# Substitutions in a minibinder against a YetF C-terminal domain

The starting design was a helical minibinder of 94 residues, modelled against a YetF C-terminal domain-containing protein from Bacillales.

Target: MPIEVIMDGKLIQKNIQENQLTEQWIEEELKKKRQLSLKDIVYAVRSSNGNLYIDTYDDHIHSPIDQE

Starting design: HSKYLAAFYAYAAGRILKKIRFIVRKSKKIVKVVDKLINIVETGDTDLKKTDRLFNKLMNLVLNDPKYRSPEVSMMIEVAHHAAYLSLLLIKHQ

A model of the two together, with the target as the first chain:
């Protein structure tokens, strides 16, 4: 079940607490994406696979897998 | 607050769907489904069964195409589905 953790740059504390997540874990995931700040984030969701999906304001349409 | 929240979810879903569209742009079959979903979230079409059916179709198409099958794309579809559903549910119950 997807869990929303950040909307429009703000942590959703209720969802974090209710799902045994921590601000530290979220900060570590943002660090893996190269020093993102909360203010940079449009929407962040912990997906069913346990990974954090992150959409940022400067993240325009591009394909990370477009090979040719 | 509820009106603002519905608009935010539609915006979030739309952003993800547009990224998916770019990734899958060489497949007419997949793009057609993504374009229907973009239209749904942009117009606020609250037929939730149709939305679920189209997101499930999108997931199946991606999972059955080795070029696009990836954990990252599947995650994007799941998150877009979640955001779109919440937006349309909020609009429907306004």
């Amino acid at each position: 079940m997807p869990i929303e953790v950040i909307m429009d740059g703000k942590l959703i504390q209720k969802n974090i607490q209710e799902n045994q997540l921590t601000e530290q874990w979220i900060e570590e995931e943002l660090k893996k994406k190269r020093q993102l700040s909360l203010k940079d984030i449009v929407y962040a969701v912990r997906s069913s696979n346990g990974n954090l999906y992150i959409d940022t304001y400067d993240d325009h349409i591009h394909s990370p897998i477009d090979q040719e | 607050h509820s009106k603002y929240l519905a608009a935010f979810y539609a915006y979030a879903a739309g952003r993800i769907l547009k990224k998916i569209r770019f990734i899958v742009r060489k497949s007419k079959k997949i793009v057609k489904v993504v374009d229907k979903l973009i239209n749904i979230v942009e117009t606020g079409d609250t037929d939730l069964k149709k939305t679920d059916r189209l997101f499930n179709k999108l997931m199946n198409l991606v999972l059955n195409d080795p070029k696009y099958r990836s954990p990252e794309v599947s995650m994007m579809i799941e998150v877009a589905h979640h955001a779109a559903y919440l937006s349309l549910l909020l609009i429907k119950h306004q």

The binder laid helices 1 and 4 across the target's strands. Its A12, I16, M75, M76, V79 and A83 covered a patch around target Y43, V45 and Y53, with F8 alongside at target M7 and V42. Binder R15 and K19 formed salt bridges with target D55, while E78 hydrogen-bonded to target S48. Farther out, binder F22, I23, R25 and Y68 met the target's C-terminal tail.

All structures and binding effects here are computed estimates that only experiments could confirm. Each mutant was built on the best design so far and compared with it, and its substitutions were carried forward only where stated.

## K26->Q, Y68->F, V79->F

With K26->Q, Y68->F and V79->F, predicted affinity decreased sharply, and no reliable pose emerged. Binder V79 had nestled among target Y43, V45 and Y53, where a phenyl ring may be too bulky. Binder Y68 had only rested on target I65, and K26 had no steady partner.

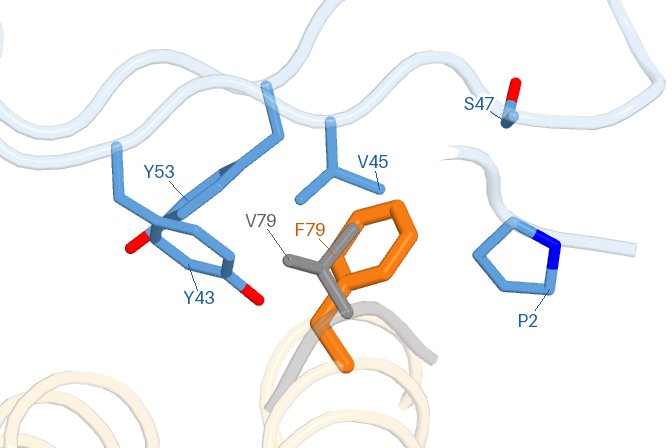
V79->F near target Y43, V45 and Y53, with the old side chain gray, the new one orange and target residues blue. These views use one predicted model apiece and draw its polar contacts as dashes; the text counts only contacts that most of the models share.

## K19->E, F22->E, V79->F

Combining K19->E, F22->E and V79->F was predicted to be very damaging, again leaving the pose uncertain. Besides repeating the bulky substitution at 79, this mutant put an acid where binder K19 had paired with target D55 and D59, inviting repulsion. It also removed the ring of binder F22 from target I61.

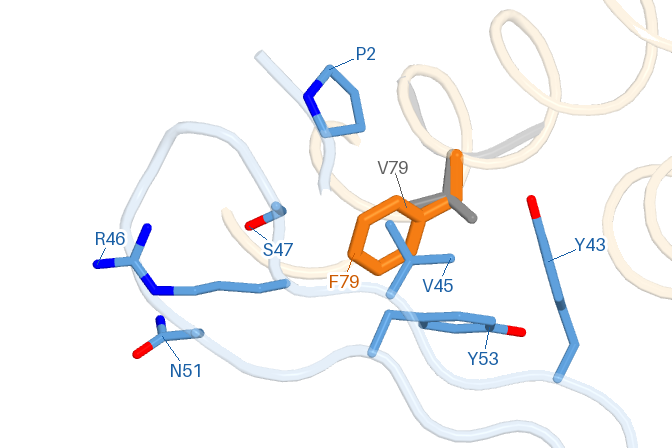
V79->F laid onto the earlier pose, near target Y43, V45 and Y53.

## A12->V, R25->K, H82->F

Computed binding stayed about level with A12->V, R25->K and H82->F. Binder V12 still touched target Y43, and F82 still lay against target P2 and E4, though without histidine's hydrogen bond. Binder K25 lost the salt bridge to target D66, suggesting that this outlying pair mattered little.

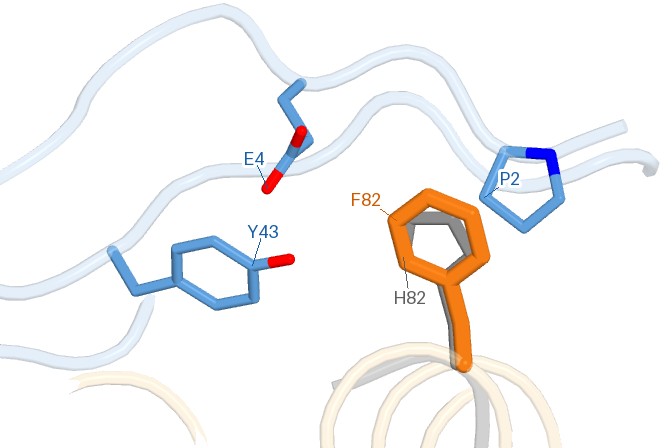
H82->F beside target P2, E4 and Y43.

## F8->Y, Y9->I, R15->H

The modelled interaction got weaker with F8->Y, Y9->I and R15->H. Binder Y8 gained hydrogen bonds to target D8, V42 and Y57 but left Y43, and I9 lost contact with target E4. Binder H15 replaced the salt bridge to target D55 with a hydrogen bond and no longer reached V42 or T56. The new bonds apparently did not repay these losses.

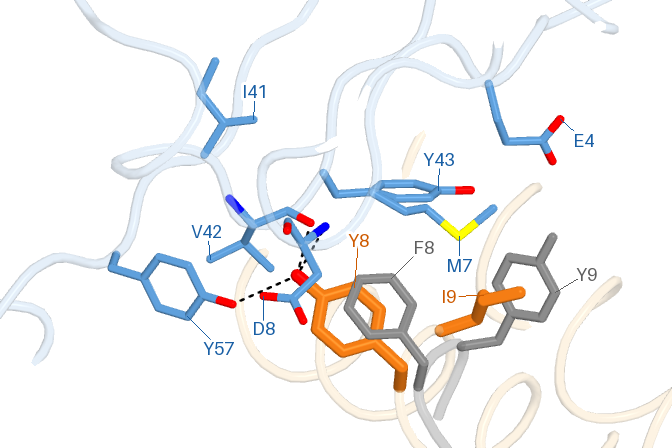
F8->Y and Y9->I near target E4, M7, D8, V42 and Y57.

## F8->M, F22->K, I23->T

F8->M, F22->K and I23->T sent computed binding far down. Binder M8 kept target M7 and D8 but lost V42 and Y43, perhaps because a flexible chain fills that space less well than a ring. Binder K22 and T23 both let go of the target's tail.

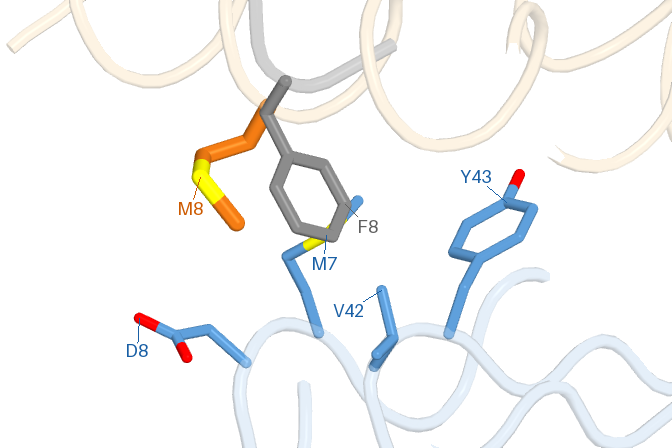
F8->M among target M7, D8, V42 and Y43.

## R15->M, I16->V, E78->Q

Together, R15->M, I16->V and E78->Q were expected to hurt greatly, and the binder could not be placed with confidence. Methionine cannot reproduce binder R15's salt bridge to target D55, and valine offers target Y43 and Y53 less surface than isoleucine. Binder Q78 removed the charge facing target S48, but the individual effects could not be separated.

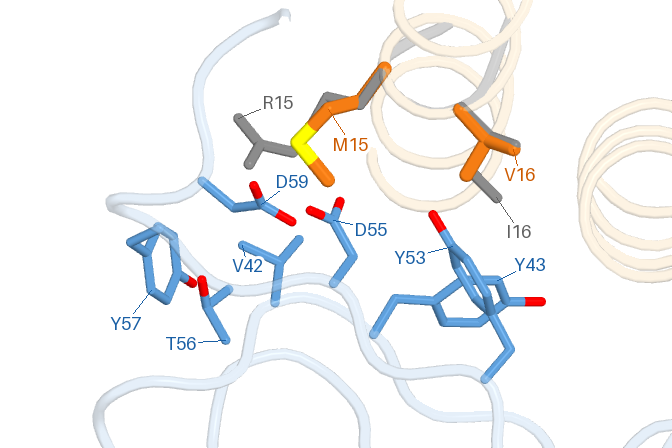
R15->M and I16->V laid onto the earlier pose, near target V42, Y43, Y53 and D55.

## Y4->H, F22->V, E78->F

Predicted affinity decreased with Y4->H, F22->V and E78->F. Binder F78 retained contact with target P2, but its ring could not make glutamate's hydrogen bonds to the backbone and side chain of S48, a plausible cost. Binder V22 lost target I61, while position 4 had no steady contact before or after.

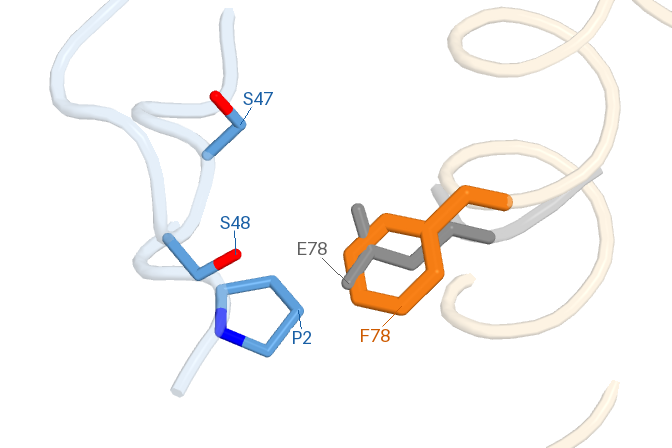
E78->F beside target P2, S47 and S48.

## F8->M, R25->N, M76->V

The modelled interaction became much weaker with F8->M, R25->N and M76->V. Once more, binder M8 failed to reach target V42 and Y43. Binder V76 still touched target Y53, though a branched valine is less suited to a helix than methionine. Binder N25 lost target D66, a loss that had been tolerated earlier.

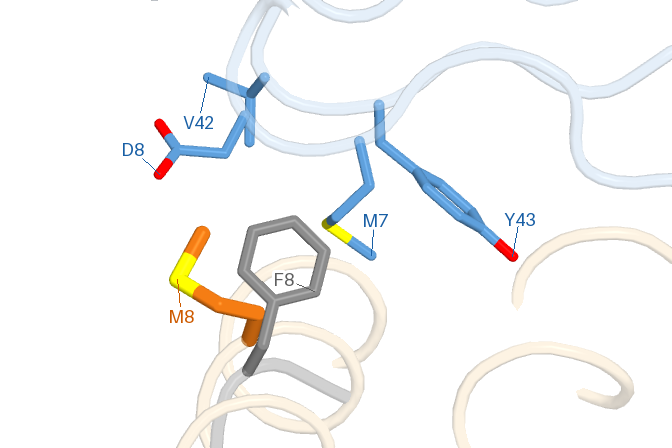
F8->M near target M7, D8, V42 and Y43.

## Y4->E, G14->D, F22->N

With Y4->E, G14->D and F22->N, computed binding went up, and this mutant became the best design so far. None of the new side chains touched the target steadily. Binder N22 gave up target I61, and I23 and R25 lost tail contacts, while K19 gained a hydrogen bond to target Y53. These contacts hardly explain the gain, although replacing glycine may have steadied helix 1. The result also suggests that losing F22's contact was not what drove the earlier declines.

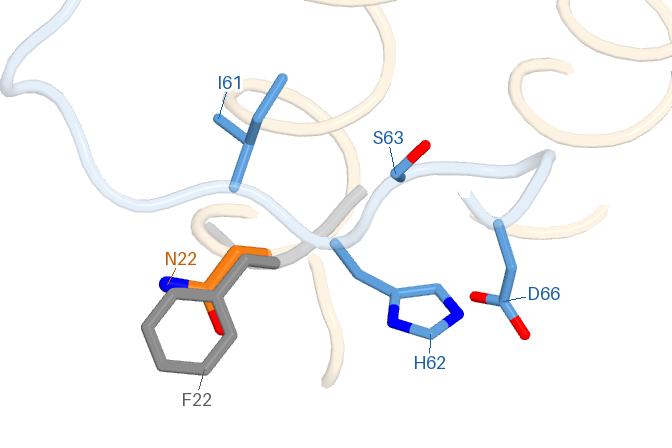
F22->N near target I61, H62, S63 and D66.

## L5->I, D14->M, I16->L

L5->I, D14->M and I16->L were predicted to be strongly damaging. Binder L16 kept target Y53 but lost Y43, and neighboring K19 lost its links to target Y53 and D59. Contacts at binder positions 5 and 14 were unchanged, so side-chain shape at 16 may matter, as may the loss of D14.

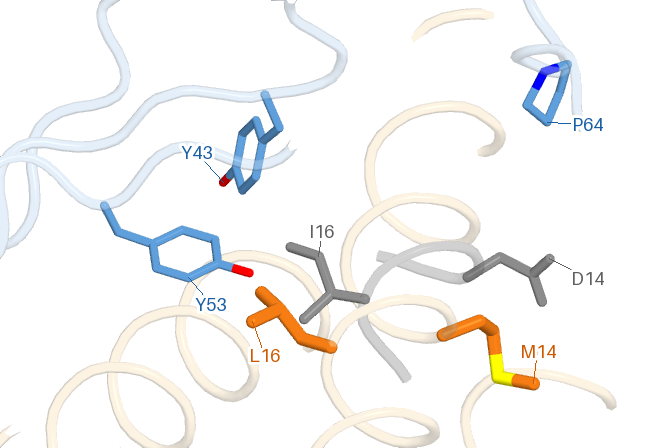
I16->L and D14->M, with target Y43, Y53 and P64.

## Y9->I, R15->D, P71->V

Predicted affinity decreased steeply with Y9->I, R15->D and P71->V, and no dependable pose was found. Binder D15 put a negative charge where arginine had paired with target D55, probably turning attraction into repulsion. Binder Y9 had lain against target E4 and M7, whereas P71 had no steady contact.

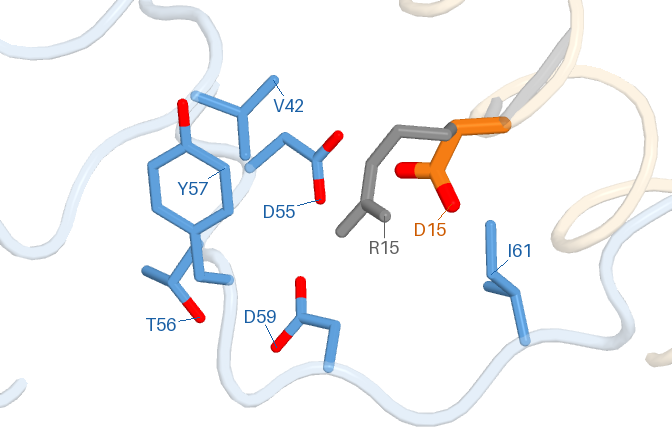
R15->D laid onto the earlier pose, near target V42, D55 and T56.

## R15->N, E42->H, M76->H

For R15->N, E42->H and M76->H, computed binding went down markedly. Binder N15 hydrogen-bonded to target D55 and H60 but lost the salt bridge and the contacts with V42, T56 and I61. A short, neutral amide seems a poor replacement for arginine here. Binder H76 stayed on target Y53 with a more polar side chain, and binder position 42 remained outside the interface.

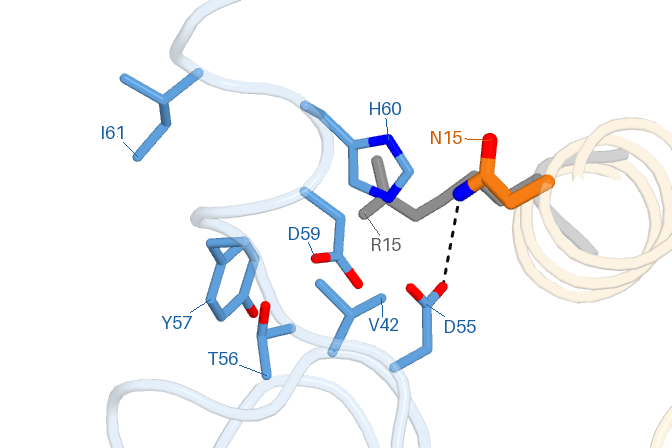
R15->N near target V42, D55, T56 and H60.

## I16->E, K19->R, L86->F

The mutant carrying I16->E, K19->R and L86->F had a far weaker modelled interaction. Binder E16 hydrogen-bonded to target Y53, but left Y43 and brought its charge close to target D55, a likely repulsion. Binder R19 kept the salt bridge to D55 while losing target Y53, D59 and I61. Binder F86 lost a marginal contact with target E4.

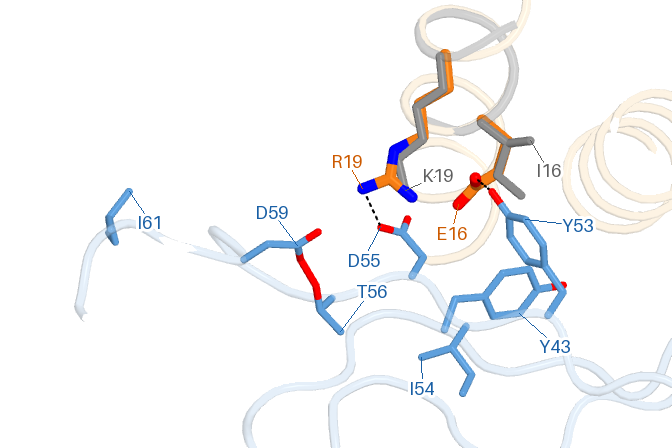
K19->R and I16->E around target Y43, Y53, D55 and D59.

## Y9->F, E78->Q, A83->F

Y9->F, E78->Q and A83->F were predicted to be tolerated, with little net change. Binder F9 kept only target M7, and Q78 lost the hydrogen bonds to target S48. Meanwhile, binder F83 spread across target E4, Y43 and V45, as F8 and I16 lost contact with Y43. The added packing may have offset the losses.

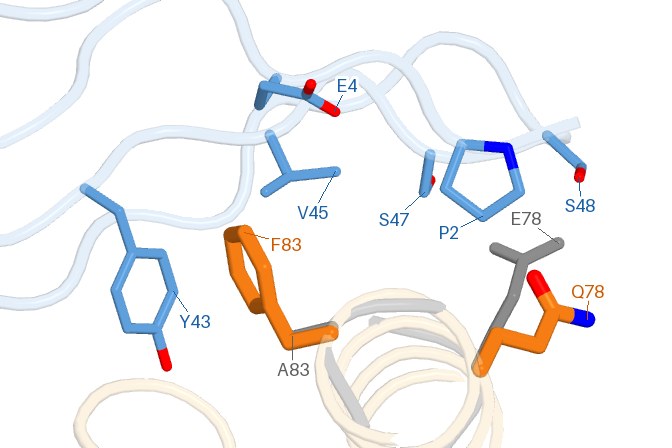
E78->Q and A83->F near target E4, Y43, V45 and S48.

## F8->M, K19->H, A83->V

F8->M, K19->H and A83->V were expected to hurt severely, and the pose was unresolved. Histidine is shorter than lysine and mostly uncharged, so binder H19 would struggle to pair with target D55 and D59. The mutant also lacked the ring at binder position 8 and added a branched side chain at 83, facing target Y43.

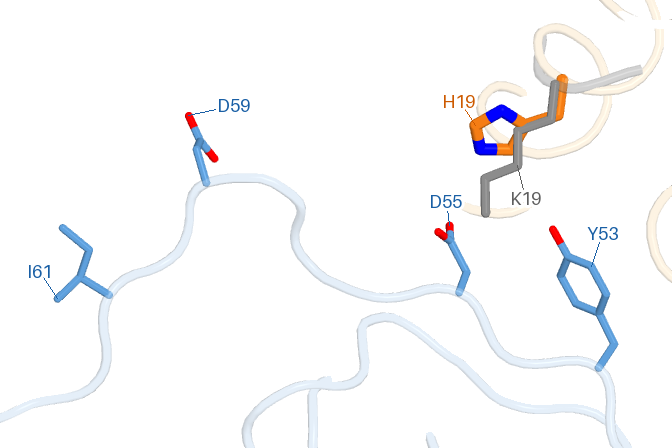
K19->H near target Y53, D55, D59 and I61.

## Y9->R, E72->D, H82->S

The modelled interaction got stronger with Y9->R, E72->D and H82->S, making this the best design so far. Binder R9 traded packing on target E4 and M7 for a salt bridge with E4, while binder L5 settled against M7. Binder S82 kept target P2 but released E4, possibly making room for arginine, and D72 made no steady contact. The new charge pair is a plausible source of the gain, though it was never tested alone.

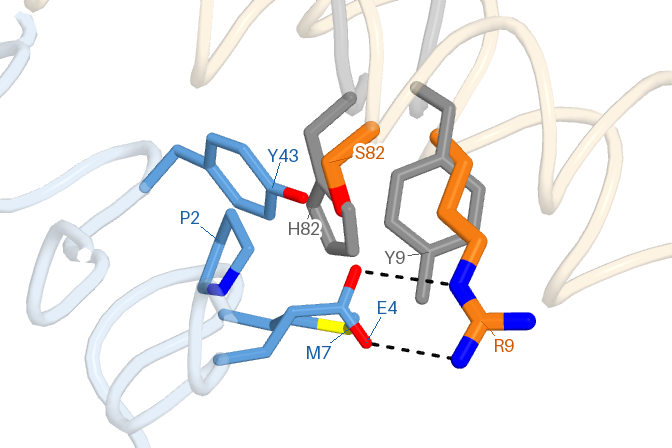
Y9->R and H82->S near target P2, E4 and M7.

## T43->K, D72->Y, H93->N

Predicted affinity was essentially unchanged by T43->K, D72->Y and H93->N. Binder Y72 added packing against target Y53 without evident benefit, while binder positions 43 and 93 stayed out of contact.

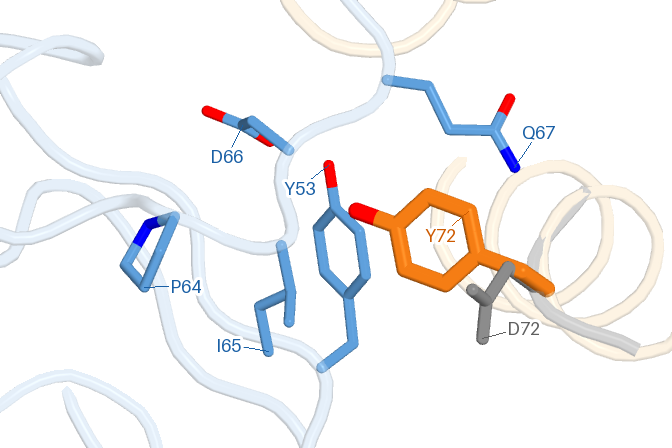
D72->Y near target Y53, P64 and I65.

## R9->V, E78->Y, V79->I

With R9->V, E78->Y and V79->I, computed binding went down a long way. Binder V9 touched target M7 but gave up the salt bridge to target E4, and Y78 lost the hydrogen bonds to target S48. Binder I79 kept target V45 and Y53 but lost Y43, hinting that even a little extra bulk fits poorly there.

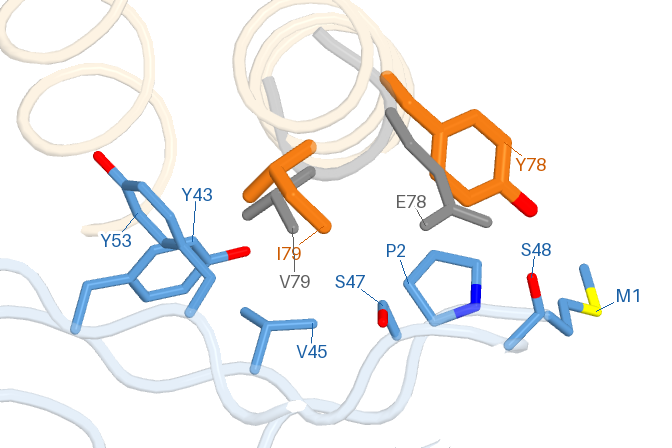
V79->I and E78->Y near target P2, Y43, V45, S48 and Y53.

## What this target wants from a binder

The best design overall carried Y4->E, Y9->R, G14->D, F22->N, E72->D and H82->S. Its interface was confidently modelled, and its predicted affinity was far above that of the start.

Final design: HSKELAAFRAYAADRILKKIRNIVRKSKKIVKVVDKLINIVETGDTDLKKTDRLFNKLMNLVLNDPKYRSPDVSMMIEVAHSAAYLSLLLIKHQ

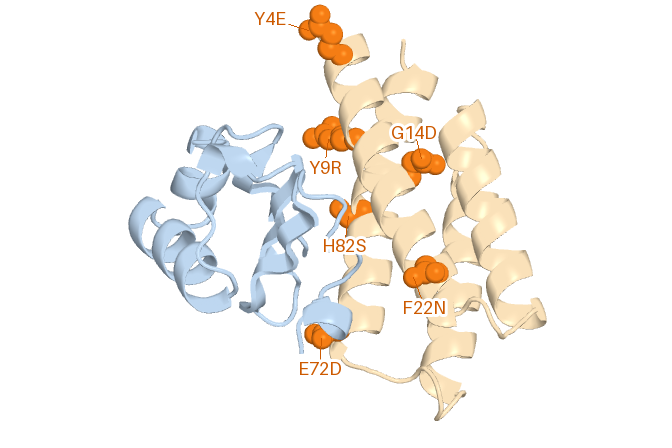
The final complex, with the target pale blue, the binder pale orange and side chains that differ from the start as orange spheres.

Because substitutions always came in groups, preferences at single positions are inferences. The predictions favor a closely fitted hydrophobic center: binder I16, M76 and V79 over the target's Y43, V45 and Y53 patch, with binder F8 against target M7 and V42. Around it, they favor long, positive side chains, with binder R15 and K19 meeting target D55 and binder R9 meeting target E4. Binder E78 suits the target's S48 loop, although glutamine was tolerated in one combination.

The predictions disfavor acids at binder positions 15, 16 and 19, extra bulk at 79, methionine at 8 and aromatic rings at 78. They leave more freedom at 12, 72, 82 and 83, and gave little reward for holding the target's tail, which the final design no longer steadily touched.